Edits to a minibinder against a Burkholderiaceae sensor histidine kinase

The target is a sensor histidine kinase from Burkholderiaceae, possibly just one domain of it.

Target sequence: GNVQLTLEQFSLVDLVQDVFQKFELSAEARQIQLRADIPARLPAICADLGMIERVLTNLLDNAIRHTPAHGSVDIVLAHKDGKVAVTLSDTGPGIPVEQRDALFERPFNAGGAHQSGGLGLLIVRRMLELHHSRIRLLDQPTTGTTFYFELPTAASVPTTLAV

Starting binder: MSKLARGVRLFLRGVQVGRISEDATLDFADGDRLIRFRYDAATDRFVFEIFPKSLVPDFDENYPAYEQAYEDFVAEYADLEQ

Modelled complex:
């Protein structure tokens, strides 16, 4: 059988607040600031809330584990063209160019320590693919890692197909 | 935009404690952390930040003010939610 999504309409702004607060103690232990920059009037998205929560928590866990003390982890949300864009950045060492192509294809452990956390990015990729989206690693001028993905707003479901 | 929230709902310790819908900057203490909420009406953007106290100058000196701000905000918005 097919994986079945449990779709809901929900506020990504509310979810980001909830997820950030679940990581407060981890960020404190590592002396890291968490920051979110969000449009106050963001439309609801339609997605599997549990899966999107896991996407965010896996990306945050990865960012916090690899960001040095006195660094930061940022989430920026934007609304454009019927989609909500999610940009998650950290001030860590970044992903070496030679490792970027395989980043989402196999277990990844940038810390070189315990490997059980290396499956997190595979899970992110799979859950976004189930939503017909994809995770991207963006180029950036500064040191750090920036992940990006989009989700459609509830009102943006296509009703017209090109012929 | 059928499901836009009026203002931004604020959550602390996993519970909704109020809403912010006007220009405001609020600094609350939550244990050894500073929680900052800011709304900028000119850009219609909400920024929130969580700082461990090690990243906040004079945190201990300012703690009574941060704690009072939290208590005032929660009490006011708890009444409005009833």

No experiment underlies the structures or binding outcomes given here; all are computed predictions.

The first mutant, R33P/F51K, is predicted to be very damaging. In the template, the best design so far, binder Arg33 forms salt bridges with target Glu24 and Glu28, and proline loses both. Binder Lys51 still lies against target Gln33, as the phenylalanine does. Lost charge pairing and a proline within a strand are likely causes, but the two edits are not tested separately.

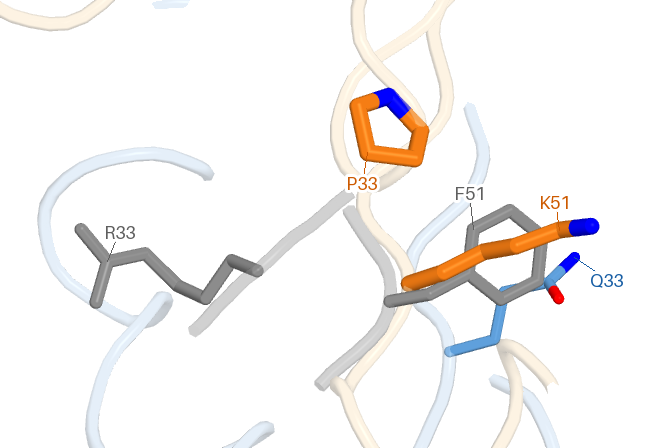
R33P/F51K near target Gln33, with the old binder laid onto the new pose, old side chains in gray, new ones in orange and target residues in blue. Here and below, any dashes link polar atoms that lie close in one sampled model; the text follows the consensus of the predictions, so the two can differ.

With R45D, predicted binding is much weaker. Binder Arg45, on the third strand, pairs with target Asp37, hydrogen-bonds to the backbone of target Asp37 and Leu77, and rests along target Ile38 and Pro39. The mutant cannot be placed reliably on the target. Aspartate presumably fails because it is short, lacks side-chain hydrogen-bond donors and faces another negative charge.

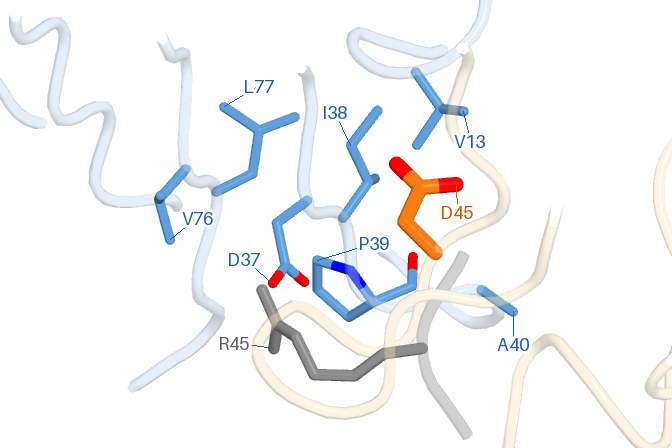
R45D laid onto the earlier design's pose, by target Asp37, Ile38, Pro39 and Leu77.

F48I is predicted to be advantageous. Binder Phe48, also on the third strand, leans on Gln17 and Phe20 of a target helix. Isoleucine keeps the backbone hydrogen bond to target Ala36 and touches target Ile38 instead. A compact, β-branched side chain may sit better between the paired strands. This mutant becomes the template.

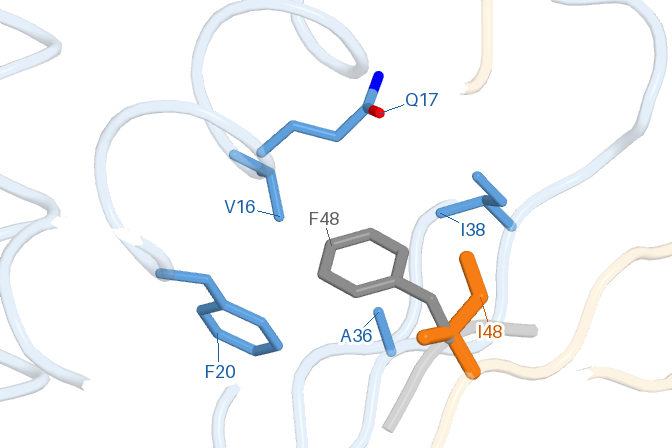
F48I among target Gln17, Phe20, Ala36 and Ile38.

S21R/A78K is superior by the score. Neither binder position, one in a loop and one in the second helix, holds a lasting target contact before or after. The pose shifts, however: binder Ser2 now hydrogen-bonds to target Gln21, binder Leu4 meets the same glutamine, and binder Leu12 reaches target Ala40. The effect appears indirect and cannot be assigned to either edit. Both join F48I in the template.

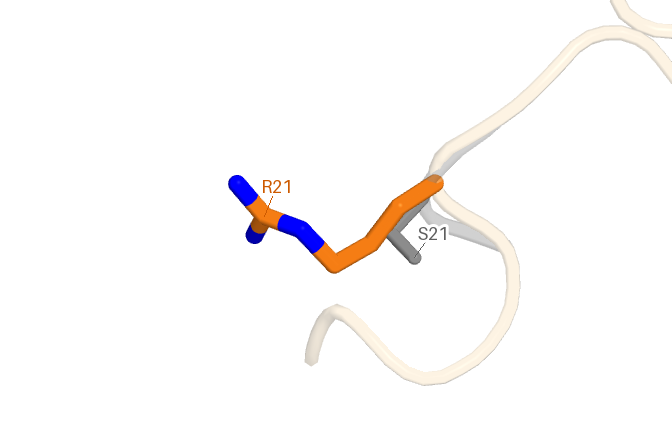
S21R, with no target residue near enough to draw.

D30P/L55A is predicted to be tolerated, with little change. Proline removes the negative charge that binder Asp30 holds near target Glu24, while alanine gives up the contact of binder loop residue Leu55 with target His70. Binder Arg33 also loses its salt bridge to target Glu28. Gains and losses may cancel, and the template stays.

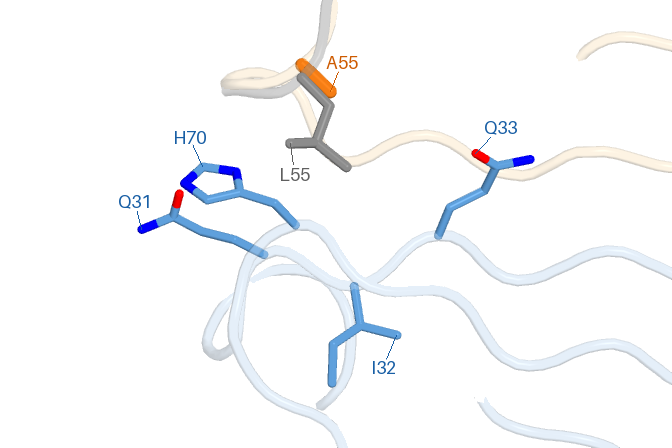
L55A beside target Gln31, Gln33 and His70.

L4I is a poorer predicted binder. Leu4, in the binder's first helix, nestles against target Gln17 and Gln21, whereas isoleucine only grazes target Gln9 and Ala44. Binder Ser2 and Leu12 lose their partners too. Since the side chains are isomers, shape seems to matter here beyond hydrophobicity. The edit is dropped.

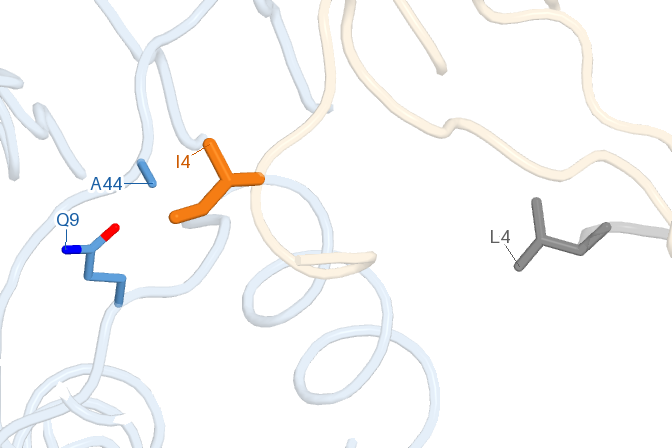
L4I near target Gln9 and Ala44, with the old binder laid onto the new pose.

Predicted binding is also weaker with E49D. Binder Glu49, on the third strand, hydrogen-bonds to target Gln33 and lies along target Arg35. Aspartate keeps both contacts and adds a salt bridge to that arginine, so the local chemistry does not explain the decline. Farther away, binder Ser2 and Leu4 let go of target Gln21. The template keeps Glu49.

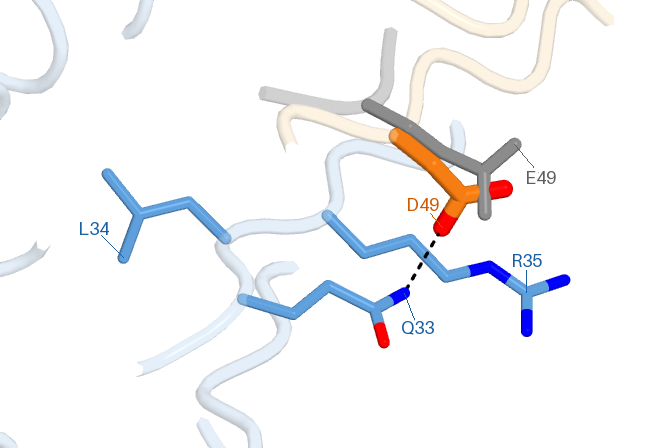
E49D with target Gln33, Leu34 and Arg35.

F46G is expected to be a much weaker binder and is discarded. In the template, binder Phe46 contacts the target only through a backbone hydrogen bond to target Ile38, which glycine retains. Yet the binder's N-terminal contacts with target Gln21 disappear. The ring may support the binder's own fold, holding its first helix in place over the strand.

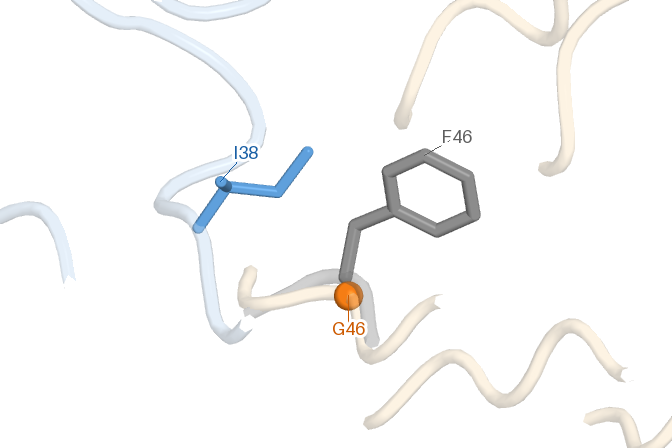
F46G opposite target Ile38.

S2P is far inferior by the score. Ser2, in the binder's N-terminal loop, hydrogen-bonds to target Gln21; proline has no donor to offer and makes no lasting contact. Binder Leu12, Val15 and Gln16 also lose contacts with target Ala40 and Arg41, suggesting that this serine helps seat the whole first helix. Ser2 stays.

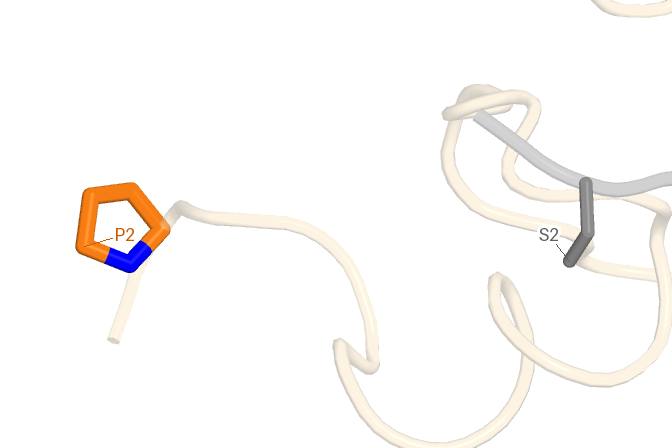
S2P, with the old binder laid onto the new pose and no target residue in drawing range.

D32S/L55Y leaves predicted binding essentially unchanged. Binder Asp32 sits in a loop near the like-charged target Glu28, and serine replaces that pairing with a hydrogen bond. Where binder Leu55 touches only target His70, tyrosine spreads over target Gln31, Gln33 and His70 and hydrogen-bonds to the nearby backbone. These attractive-looking contacts bring no clear benefit, and the template stands.

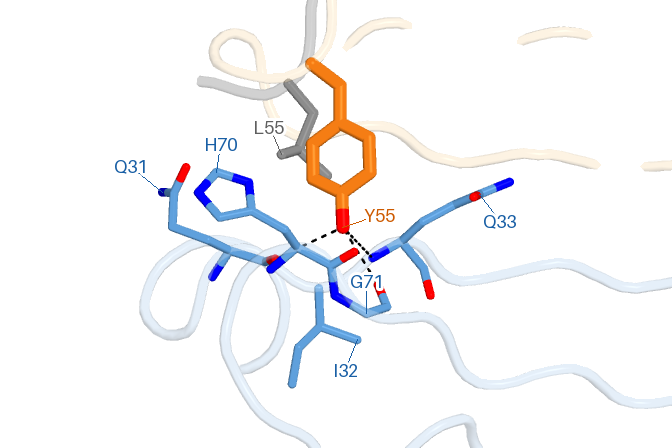
L55Y by target Gln31, Gln33, His70 and Gly71.

I48F, which restores the starting residue, is predicted to be strongly damaging. The backbone bond to target Ala36 survives, but the side chain leaves that alanine for target Gln17 and Phe20. Binder Ser2 and Leu4 lose target Gln21, while binder Arg9 pairs with target Asp14, as in the starting design. The bulky ring apparently favors the earlier placement of the first helix. Ile48 is kept.

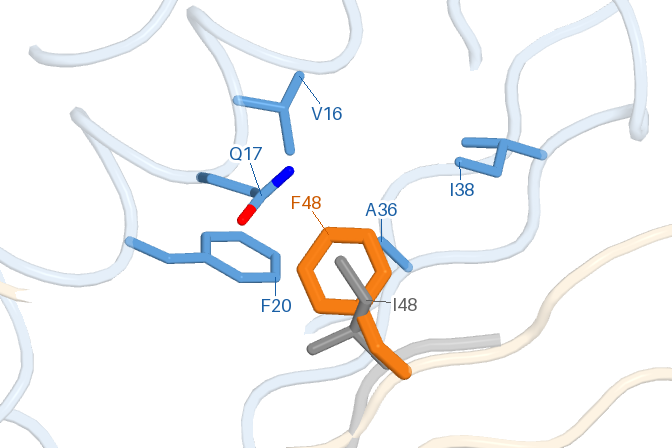
I48F among target Gln17, Phe20, Ala36 and Ile38.

I48L gives a poorer predicted binder and is set aside. Leucine preserves the backbone bond to target Ala36 but not the close fit that binder Ile48 has against it, and the contacts with target Gln21 again go. With both leucine and phenylalanine scoring below isoleucine, β-branching, rather than small size alone, may be what suits this strand position.

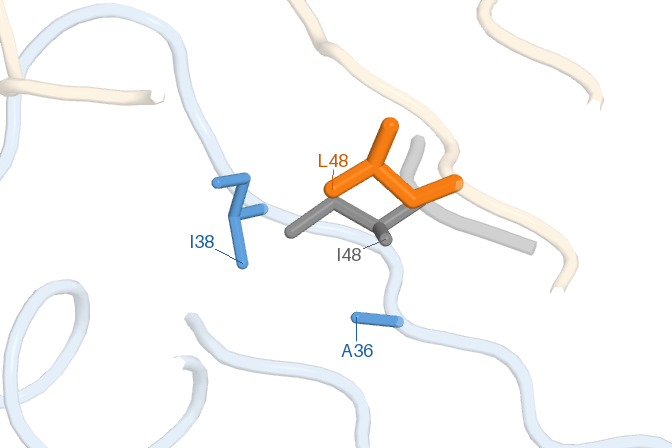
I48L next to target Ala36 and Ile38.

For L4N/Q16Y, predicted binding is far weaker. Binder residue 4 leaves target Gln17 and Gln21 and, as asparagine, lands by target Pro43. Binder Gln16, in the first helix, hydrogen-bonds to the backbone of target Ala40 and, through its own backbone, to target Arg41; tyrosine keeps neither bond. Both ends of the helix lose their holds, so either edit could be responsible. Neither is kept.

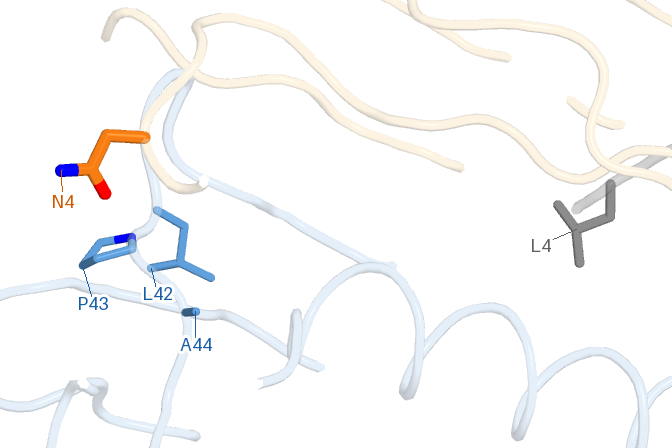
L4N near target Leu42, Pro43 and Ala44, with the old binder laid onto the new pose.

F46E scores far below the template and is not adopted. Glutamate maintains the backbone bond that binder Phe46 makes to target Ile38 and even adds contact with target Ala40, but binder Ser2 and Leu4 part from target Gln21. As with glycine, the loss of a large hydrophobic support is a plausible cause.

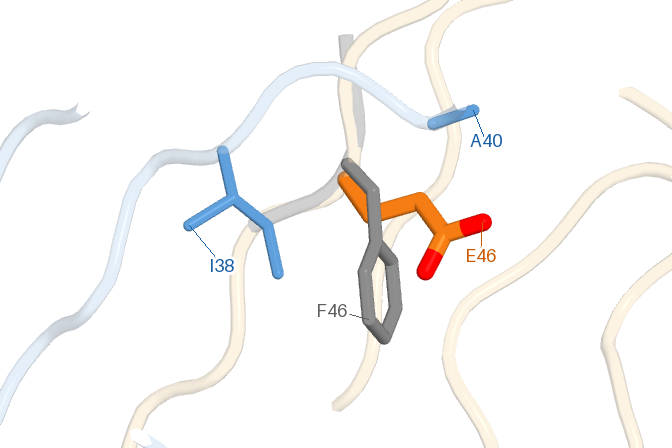
F46E beside target Ile38 and Ala40.

L12F/F46S is expected to be a much weaker binder. Leu12, in the binder's first helix, touches target Ala40, and phenylalanine does not. Binder Ser46 still bonds to the backbone of target Ile38. The other replacements of Phe46 suggest that F46S could suffice for the decline, leaving the effect of L12F unknown. The template is unchanged.

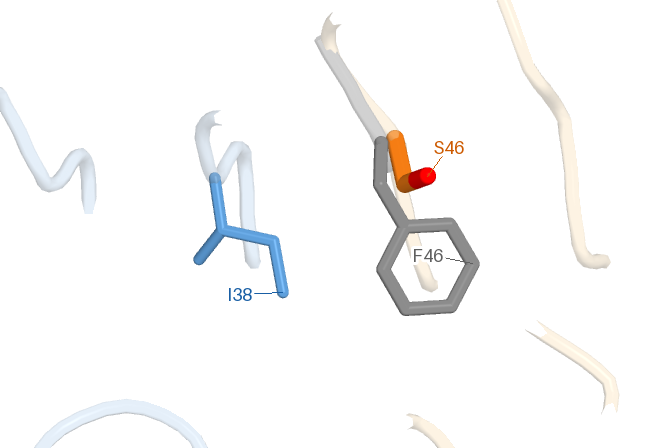
F46S opposite target Ile38.

Q16E/D32T is predicted to be highly damaging. Glutamate lacks the side-chain donor of binder Gln16, and the bonds to target Ala40 and Arg41 vanish. Binder Thr32 removes the charge near target Glu28 but scarcely reaches that residue. Because the mutant containing D32S is tolerated, suspicion falls on Q16E, though neither edit is tested alone. Both are dropped.

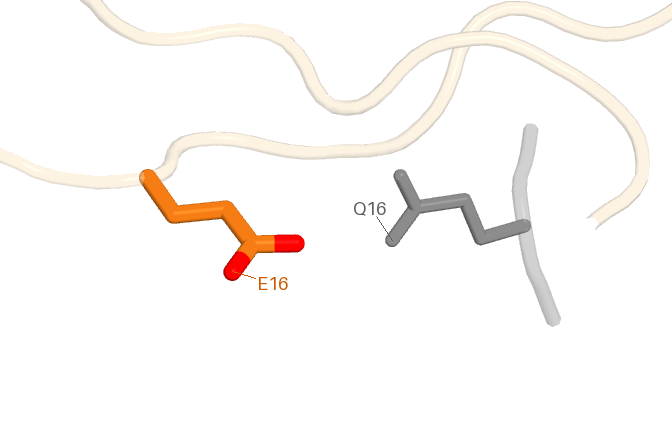
Q16E, with the old binder laid onto the new pose and no target residue close enough to show.

The best design overall carries S21R/F48I/A78K. It is expected to be a much stronger binder than the starting design, and its interface is modelled with confidence.

Final binder: MSKLARGVRLFLRGVQVGRIREDATLDFADGDRLIRFRYDAATDRFVIEIFPKSLVPDFDENYPAYEQAYEDFVAEYKDLEQ

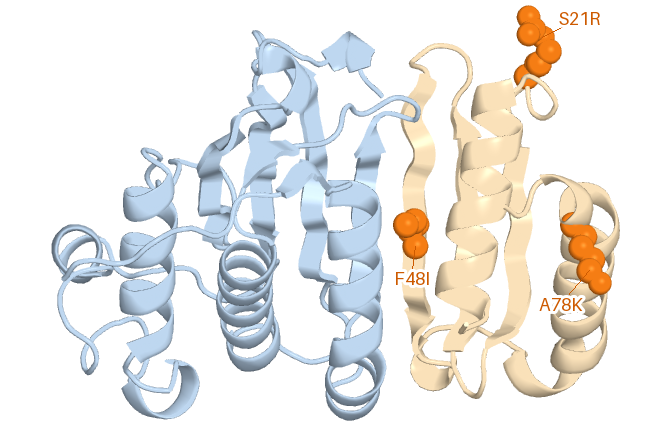
The whole final complex, with the target in pale blue, the binder in pale orange and side chains that differ from the start as orange spheres.

For this target, the predictions favor a binder strand, residues 44 to 50, that pairs backbone to backbone with target Leu34, Ala36, Ile38 and Ala40. Along that strand they favor a long, positive Arg45 facing target Asp37, a large hydrophobic Phe46, a β-branched Ile48 against target Ala36, and glutamate over aspartate at binder position 49. Binder Arg33 complements the acidic target Glu24 and Glu28, although it is changed only in a paired edit.

They also favor a first helix held at both ends: a hydrogen-bonding Ser2 and an aliphatic Leu4 at target Gln21, and Leu12 and the amide of Gln16 at target Ala40. The bond from binder Ser2 to target Gln21 is missing from every weaker predicted binder made after it appears. Arg21 and Lys78 of the binder are favored as a pair, despite making no steady target contact.

The predictions disfavor an acid at binder position 45, small or polar residues at 46, phenylalanine or leucine at 48, isoleucine at 4 and proline at 2, and they suggest caution in replacing Gln16 or Arg33. Binder positions 30, 32 and 55 look more permissive, but added contacts or relieved repulsion there bring no clear predicted gain.